# Substitutions in a nanobody directed at a DUF3253 protein

The target was a DUF3253 domain-containing protein from a Rhodospirillaceae bacterium.

Target sequence: MNDAVPKPPPPELDPIAQAILDFLCLQEPPADVKPIEVAKFVATKRARRAASPNLWRRYLPAVRQQGKFLARQGRILIIHRGQPADPNSVKGLVRYRLVETDAKVDA

Starting nanobody, numbered sequentially along the chain: EVQLVESGGGLVQPGGSLTLSCAASGSINSDYVGAWYRQAPGKKRELVAGIIRGGQIYYMDSVKGRFTISRDNAKNSVYLQMNSLRAEDTAVYYCTARNSPIYYTKETYYWGQGTLVTVSS

A model of the two together, with the target as the first chain:
Amino acid sequence: MNDAVPKPPPPELDPIAQAILDFLCLQEPPADVKPIEVAKFVATKRARRAASPNLWRRYLPAVRQQGKFLARQGRILIIHRGQPADPNSVKGLVRYRLVETDAKVDA
Amino acid sequence: EVQLVESGGGLVQPGGSLTLSCAASGSINSDYVGAWYRQAPGKKRELVAGIIRGGQIYYMDSVKGRFTISRDNAKNSVYLQMNSLRAEDTAVYYCTARNSPIYYTKETYYWGQGTLVTVSS
């Protein structure tokens, strides 16, 4: 059938939100990715030299904030103890899972 | 529809080098995320390297400094240069391509059939 139809350009996503989606797209589905893995990926891009082993800590809060934003938008699932969780109330260790895009654009 | 065909695998001694190629039979552009996976016998398939939109590159820790991923958009091809090969790099290597859900309403996800790399003394 047809190739995927390009969407109209979305509103600019925060660069960290884009990084979450891109990193999830690298993974073989199904994949649940730790926020720390995304933070390390972001830190690698922004390092000019061999990154400090702790540079990712600087990005982790933003990754968590943008992960919740994407989950509220329905772009990812936040996974807690192997189950999808409410992004507004979840506590503790979580992972991110890309929502499959068979469905139409979010309502 | 796009087909991905890997080539360049073979038998090589430890410390040797191989270049894997992944040619797409159809339209693939820089909006696709390209990746190489590998699967050794009895193990789970693992992400080896990837190149995302805008050219940012990912490597798994055990291959950093030894492997280089690259993309040639004019040839619709992705490459994996593998240097300083070790026995633990023995696996079937798979090329993948996936459009970004940021820019497309329907996800497409293509896999090659794989190319065998054997690193053996």
């Amino acid at each position: 059938m047809n190739d995927a139809v390009p969407k109209p350009p979305p509103p600019e996503l925060d660069p960290i939100a884009q990084a979450i989606l891109d990193f999830l797209c690298l993974q073989e589905p199904p994949a649940d990715v730790k926020p720390i893995e995304v933070a390390k990926f972001v830190a690698t891009k922004r390092a000019r030299r061999a990154a400090s082993p702790n540079l990712w800590r600087r990005y982790l809060p933003a990754v968590r904030q943008q992960g919740k934003f994407l989950a509220r938008q329905g772009r990812i699932l936040i996974i807690h103890r192997g189950q999808p969780a409410d992004p507004n109330s979840v506590k503790g260790l979580v992972r991110y899972r890309l929502v499959e895009t068979d469905a139409k654009v979010d309502a | 529809e796009v087909q991905l065909v890997e080539s360049g695998g073979g038998l090589v001694q430890p410390g040797g080098s191989l270049t894997l190629s992944c040619a797409a039979s159809g339209s693939i552009n820089s909006d696709y995320v390209g990746a190489w996976y590998r699967q050794a016998p009895g193990k789970k398939r693992e992400l080896v390297a990837g190149i995302i939109r805008g050219g940012q590159i990912y490597y798994m820790d055990s291959v950093k400094g030894r492997f280089t991923i690259s993309r040639d958009n004019a040839k619709n091809s992705v490459y994996l240069q593998m240097n300083s090969l070790r026995a633990e790099d023995t696996a079937v290597y798979y090329c993948t391509a996936r459009n970004s859900p940021i820019y497309y309403t329907k996800e497409t996800y293509y896999w090659g059939q794989g190319t065998l790399v054997t690193v053996s003394s």

All structures were predicted, and the binding outcomes were computed from their interfaces rather than measured.

## Ile57Thr

Ile57, in the binder's CDR2, only grazed target Phe41. Its replacement with threonine was predicted to be advantageous, and this variant became the template, the best design so far and the basis for further substitutions. Thr57 remained just as peripheral, while binder Pro101 lost contact with target Leu98, so the contacts did not explain the gain.

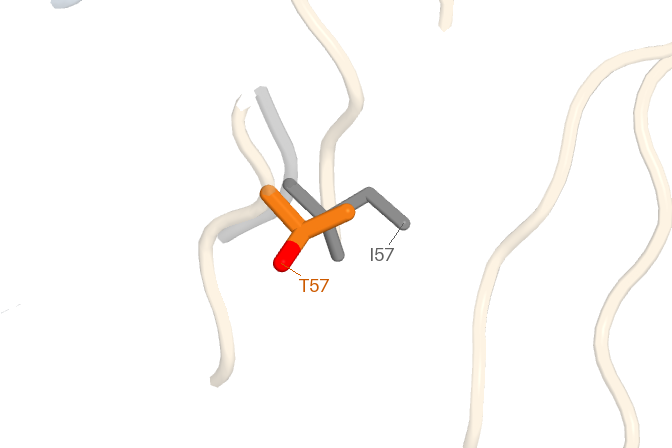
Ile57Thr is shown with the old side chain gray and the new one orange; target residues, blue in close-ups, were too distant to draw here. Throughout, dashed lines are the polar contacts of just the one model drawn; the text follows the consensus of the predictions, so the two can differ.

## Arg53Lys

Arg53 of CDR2 lay against target Gln18 and formed a salt bridge with Asp22. With lysine in its place, the variant ranked lower and was discarded. Lys53 made no persistent target contact despite keeping the positive charge, suggesting that the site depended on arginine's longer reach and broad guanidinium group.

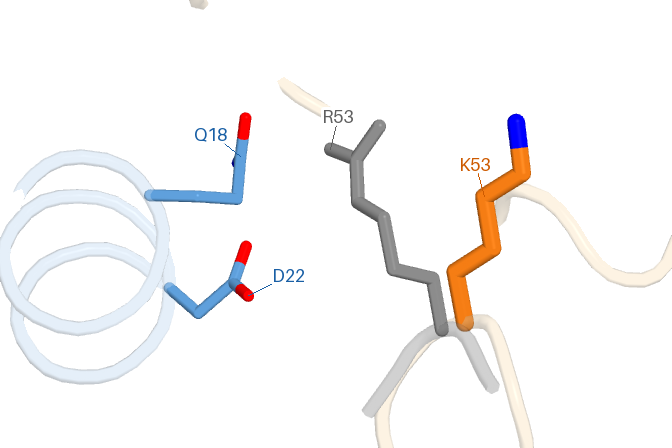
Arg53Lys is shown with target Gln18 and Asp22.

## Ile52Thr, Arg53Pro and Gln56Ser

In the template's CDR2, Ile52 contacted target Asp22, Leu26 and Phe41, while Arg53 engaged Gln18 and Asp22. Binder Gln56 rested against target Phe41 and Lys45 and hydrogen-bonded to the Phe41 backbone. Substituting threonine, proline and serine, respectively, made the modelled interface deteriorate, and the template was kept.

Thr52 retained only Asp22, Pro53 had no stable partner, and Ser56 merely brushed Lys45. Contacts gained by CDR3 apparently could not offset this weaker hold on the target's helices, although no single substitution could be blamed.

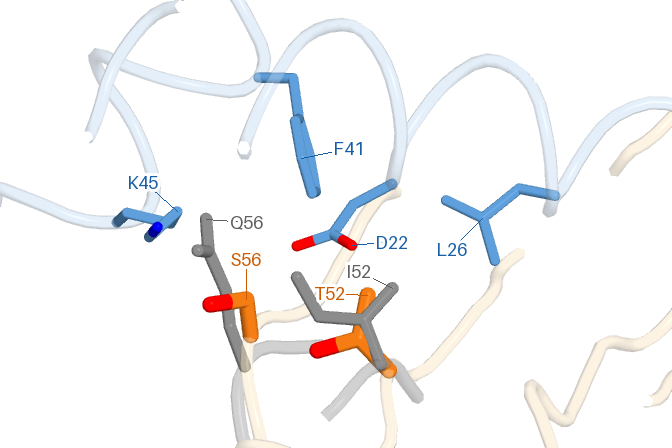
Ile52Thr and Gln56Ser are shown with target Asp22, Leu26, Phe41 and Lys45.

## Ile52Phe, Tyr104Ser and Lys106Asp

Binder Ile52, beside target Asp22, Leu26 and Phe41, was enlarged alongside two CDR3 substitutions. In that loop, Tyr104 had contacted target Cys25 and Leu98 and shared a backbone hydrogen bond with Thr101, whereas Lys106 scarcely reached Glu100. The variant ranked far lower and was set aside.

Phe52 kept the same neighbours, but neither Ser104 nor Asp106 held onto the target. Loss of the tyrosine anchor was a plausible cause, though crowding at position 52 or a new negative charge near target Glu100 could have contributed.

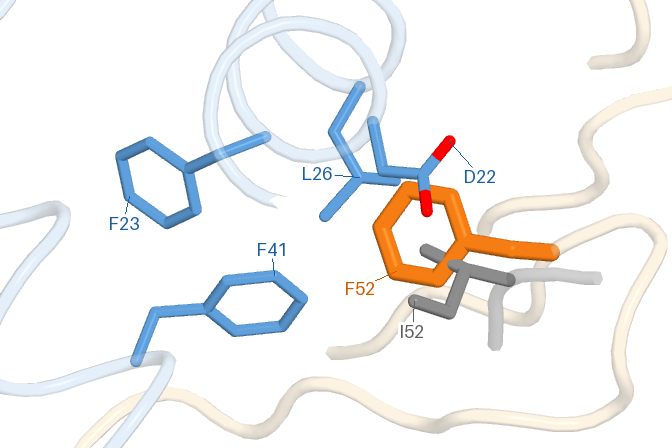
Ile52Phe is shown among target Asp22, Phe23, Leu26 and Phe41.

## Ile52Val and Ile102Tyr

Valine shortened binder Ile52 at the same helical patch, while tyrosine replaced CDR3 Ile102, which had touched only target Pro10. The modelled interface improved, and both substitutions entered the template.

Val52 preserved the contacts with target Asp22, Leu26 and Phe41, and Tyr102 reached beyond Pro10 to Leu13, Leu21 and Arg75. The ring's wider coverage offered a likely explanation, but its effect was not separated from that of valine.

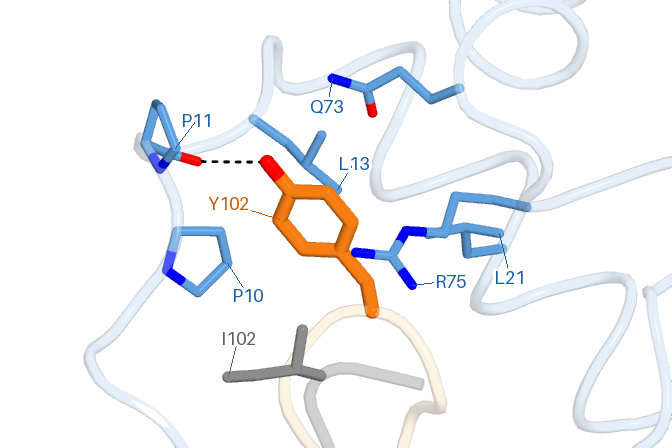
Ile102Tyr is shown near target Pro10, Leu13, Leu21 and Arg75, with the old binder superimposed on the new pose.

## Gln56Ser and Tyr102Asp

Serine replaced binder Gln56, the hydrogen-bond partner of target Phe41, and aspartate replaced Tyr102, which had spanned target Pro10, Leu13, Leu21 and Arg75. By the model, this variant was less likely to bind, and it was not retained.

The pose shifted, leaving Ser56 against Phe41 and Lys45 without the hydrogen bond, and Asp102 in marginal contact with Arg75. A short carboxylate probably suited this largely nonpolar patch poorly, although the lost bond might also have accounted for the result.

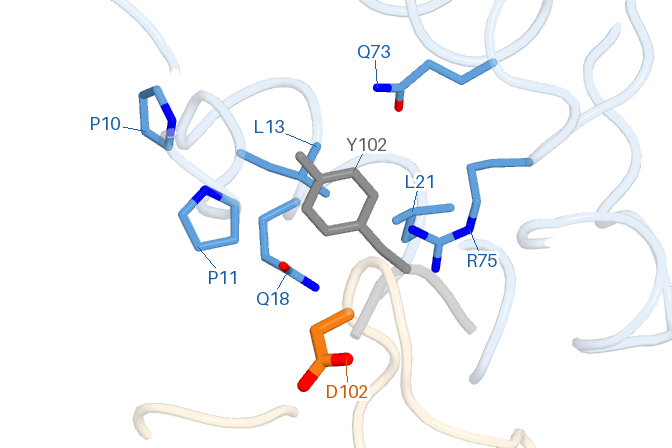
Tyr102Asp is shown with nearby target residues, including Pro10, Leu13, Leu21 and Arg75.

## Gly34Phe, Asn99Leu and Tyr103Trp

Gly34 of CDR1 lay at the fringe of target Leu26; in CDR3, Asn99 had no consistent partner and Tyr103 contacted target Pro10. Introducing phenylalanine, leucine and tryptophan, respectively, was predicted to be tolerated, with no clear gain, so the template stood.

Phe34 only skimmed target Leu26, as Leu99 did Cys25 and Trp103 did Lys7 and Arg75, while binder Tyr102 lost its contact with target Leu13. The added hydrophobic bulk seemingly found little to bury itself against.

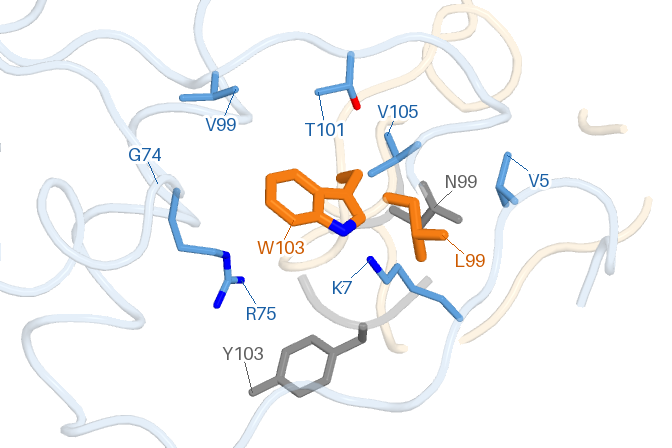
Tyr103Trp and Asn99Leu are shown near target Lys7, Arg75 and Thr101, with the old binder overlaid on the new pose.

## Gln56Met, Tyr102Met and Glu107Arg

Methionine replaced both binder Gln56, beside target Phe41 and Lys45, and Tyr102, on the patch around target Pro10. Arginine replaced CDR3 Glu107, which had sat near the similarly charged target Glu100. The combination was predicted to be damaging and was dropped.

Arg107 gained a salt bridge to Glu100 and contact with target Leu98. However, Met56 could not reproduce the hydrogen bond to Phe41, and Met102 lay against target Leu13, Gln18 and Leu21, leaving Pro10 and Arg75. These losses presumably outweighed the better charge pairing.

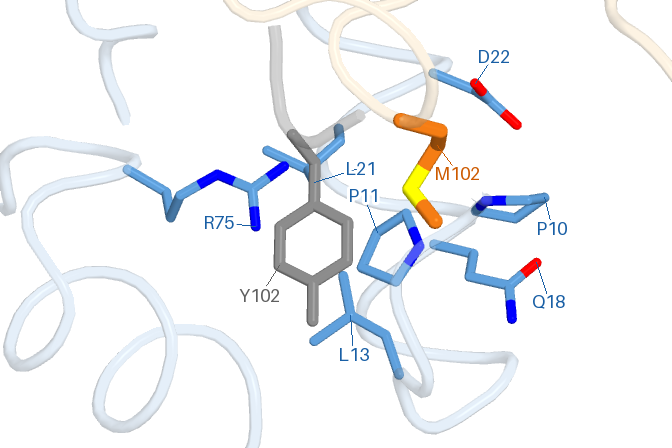
Tyr102Met is shown with target Pro10, Leu13, Gln18, Leu21 and Arg75.

## Gln56Ser, Tyr102Asn and Glu107Arg

The same binder positions, facing target Phe41, the Pro10 patch and Glu100, received serine, asparagine and arginine. This variant ranked below the template, which was retained.

In an altered pose, Ser56 touched Phe41 without hydrogen-bonding to it, Asn102 bonded to target Gln18, and Arg107 made only glancing contacts. The new polar bond was apparently a poor exchange for the interactions of glutamine and tyrosine.

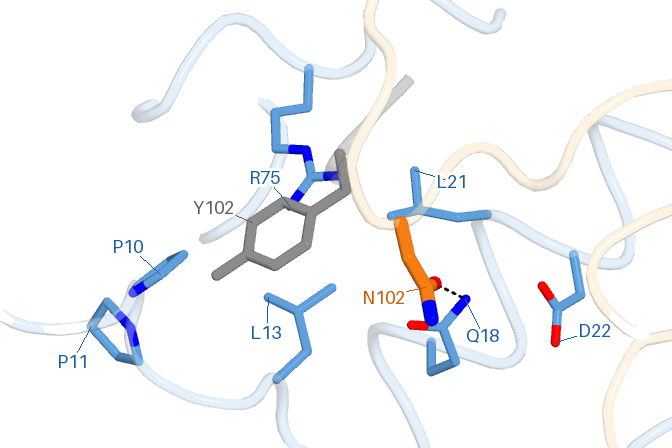
Tyr102Asn is shown among target residues including Pro10, Gln18 and Arg75.

## Thr57Leu and Tyr109Ile

Binder Thr57, at the edge of target Phe41, became leucine, and CDR3 Tyr109, which rested on target Pro29, became isoleucine. The modelled interface deteriorated, and neither substitution was kept.

Leu57 lightly touched target Phe41 and Thr44, and Ile109 still met Pro29. The contacts gave no clear explanation, although a flat aromatic ring may have fitted the proline better than a branched side chain.

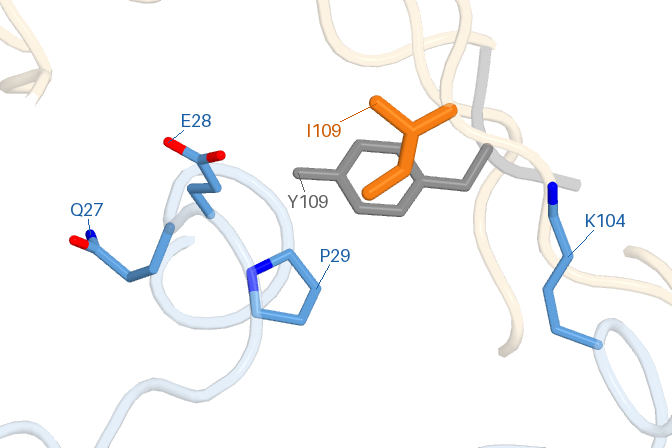
Tyr109Ile is shown with target Gln27, Glu28, Pro29 and Lys104.

## Tyr102His, Thr105Ser and Thr108Leu

Within CDR3, Tyr102 covered the target's Pro10 patch, Thr105 contacted target Lys7, and Thr108 had no lasting partner. With histidine, serine and leucine at these positions, the variant ranked about level with the template and did not replace it.

His102 kept only Pro10, and neither Ser105 nor Leu108 engaged the target consistently. This suggested that tyrosine's wider contacts were dispensable, at least while a ring remained against Pro10.

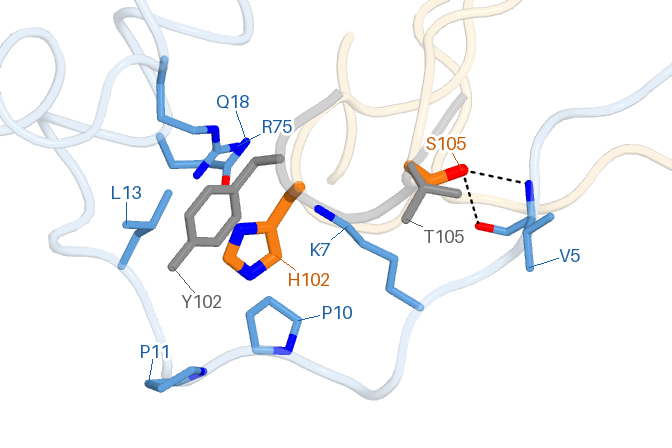
Tyr102His and Thr105Ser are shown with target Lys7, Pro10, Leu13 and Arg75.

## Gln56Glu

Binder Gln56, which contacted target Lys45 and Phe41 and hydrogen-bonded to the latter's backbone, was exchanged for the similarly shaped glutamate. The model rated this variant less likely to bind, so glutamine stayed.

Glu56 formed a salt bridge with Lys45 but lost both the packing and the hydrogen bond at Phe41. Unlike an amide, a carboxylate cannot donate a hydrogen bond to a backbone carbonyl. A need for that bond would also fit the earlier variants containing Ser56 or Met56.

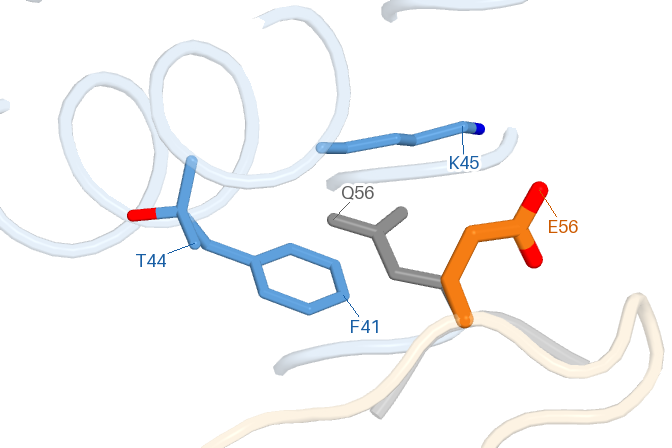
Gln56Glu is shown with target Phe41, Thr44 and Lys45.

## Thr105Asn, Thr108Ser and Tyr109Phe

Before these CDR3 substitutions, Thr105 touched target Lys7, Thr108 lacked a regular contact, and Tyr109 met target Pro29. Together, asparagine, serine and phenylalanine were predicted to be advantageous, and all were carried into the template.

The pose shifted, with Phe109 lying along target Gln27, Glu28 and Pro29, Asn105 skirting the target's C-terminal segment, and Ser108 still unengaged. Binder Tyr102 gained a backbone hydrogen bond to target Arg75, while Tyr103 and Tyr104 picked up Lys7 and Cys25, respectively. Losses included the bond from binder Arg98 to the Cys25 backbone. Broader packing by Phe109 and the reseating of CDR3 may have helped, but no substitution was isolated.

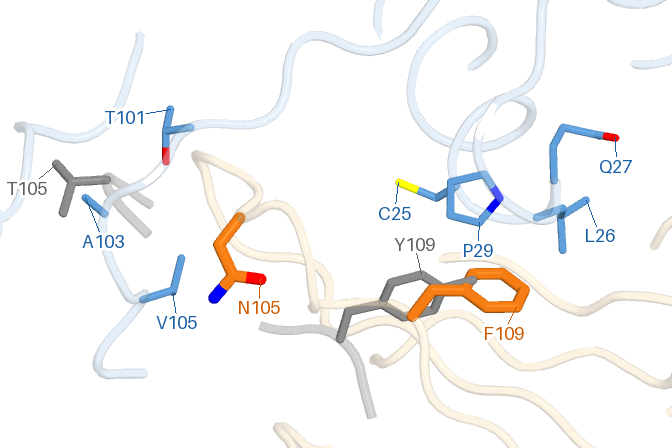
Tyr109Phe and Thr105Asn are shown with target residues including Gln27, Pro29, Thr101 and Val105.

## Tyr102Phe

Binder Tyr102 now lay against target Pro9 and Pro10, with its backbone hydrogen-bonded to Arg75. Removing its hydroxyl was predicted to be neutral, and the template kept tyrosine.

Phe102 preserved the proline contacts but not the Arg75 bond, while binder Arg98 regained its bond to the target's Cys25 backbone. As with histidine, the ring appeared to matter more than the hydroxyl.

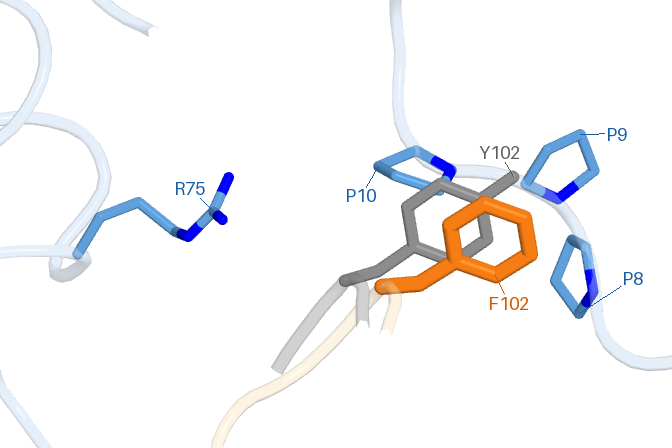
Tyr102Phe is shown beside target Pro8, Pro9, Pro10 and Arg75.

## Arg98Phe, Pro101Trp and Tyr104Ile

In CDR3, Arg98 contacted target Cys25 and formed a salt bridge with Glu100, Pro101 touched target Val105, and Tyr104 lay against target Cys25 and Leu98 while bonding to Thr101. With phenylalanine, tryptophan and isoleucine in their places, the modelled interface deteriorated sharply, and the variant was rejected.

The binder moved, and Trp101 found extensive contacts around target Pro10. Phe98, however, lacked the salt bridge, and Ile104 left Cys25 and Leu98 despite keeping a backbone bond to Thr101. Binder Val33, Tyr37 and Val52 also lost contacts, suggesting that new packing came at the expense of the interface's centre.

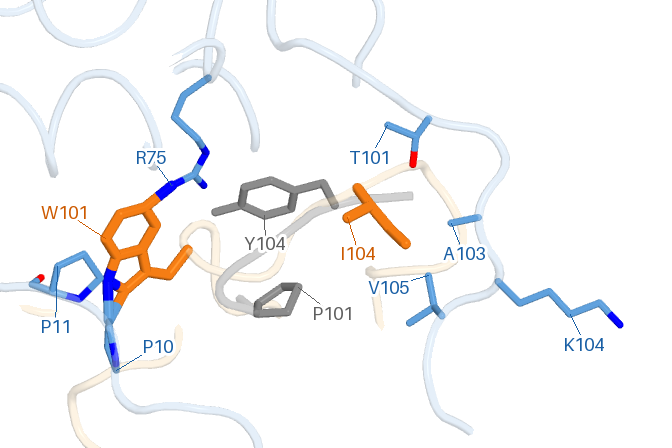
Tyr104Ile and Pro101Trp are shown with target Pro10, Arg75, Thr101, Ala103 and Val105.

## Tyr58Val, Pro101Arg and Phe109Arg

Tyr58 of CDR2 sat against target Phe23, Leu26 and Phe41, while binder Pro101 met target Val105 and Phe109 covered the Gln27–Pro29 loop. Valine at the first position and arginine at the others made the variant far less likely to bind, by the model, and the template was unchanged.

Val58 reached only Phe41, Arg101 found no stable partner, and Arg109 traded packing for a hydrogen bond to the Gln27 backbone. The combined loss of nonpolar contact probably explained the large decline.

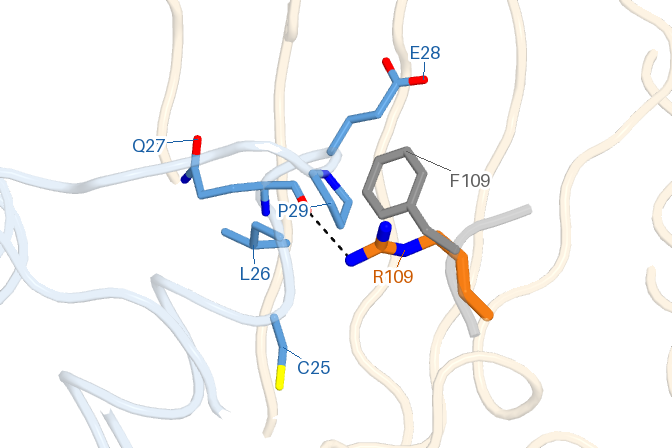
Phe109Arg is shown beside target residues Cys25 through Pro29.

## The resulting design and the target's preferences

The best design carried Ile52Val, Ile57Thr, Ile102Tyr, Thr105Asn, Thr108Ser and Tyr109Phe. It ranked far higher than the starting nanobody, and its interface was predicted with confidence.

Final sequence: EVQLVESGGGLVQPGGSLTLSCAASGSINSDYVGAWYRQAPGKKRELVAGIVRGGQTYYMDSVKGRFTISRDNAKNSVYLQMNSLRAEDTAVYYCTARNSPYYYNKESFYWGQGTLVTVSS

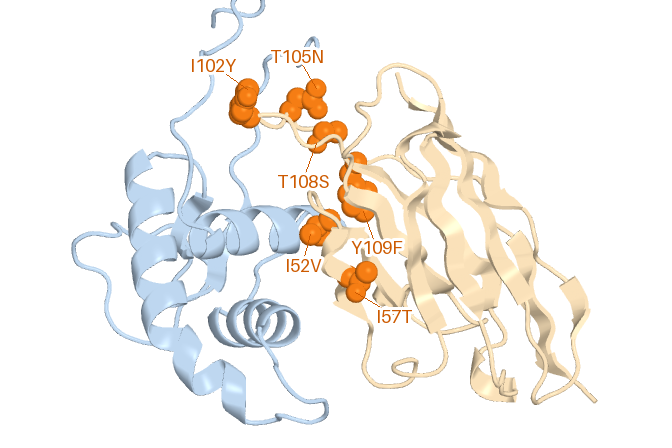
The final complex is shown with the target pale blue, the binder pale orange and the substituted side chains as orange spheres.

The predictions favored nonpolar coverage of the target's helical surface around Cys25, Leu26 and Phe41, supplied by binder Val33, a compact aliphatic residue at 52 and an aromatic ring at 58. Around this centre, single substitutions supported arginine at 53, facing target Gln18, glutamine at 56, bonding to the Phe41 backbone, and threonine over isoleucine at 57. Framework Tyr37, Arg45 and Trp111 engaged target Glu28 but were never varied.

In CDR3, the predictions favored Arg98 paired with target Glu100, tyrosine at 104 against target Cys25 and Leu98, and aromatic rings at 102 and 109 against target prolines, although this evidence came mostly from combined substitutions. They disfavored variants that replaced those rings with nonaromatic residues or gave up the Gln56 hydrogen bond, even when a new salt bridge formed, and showed no gain from bulk that scarcely reached the target.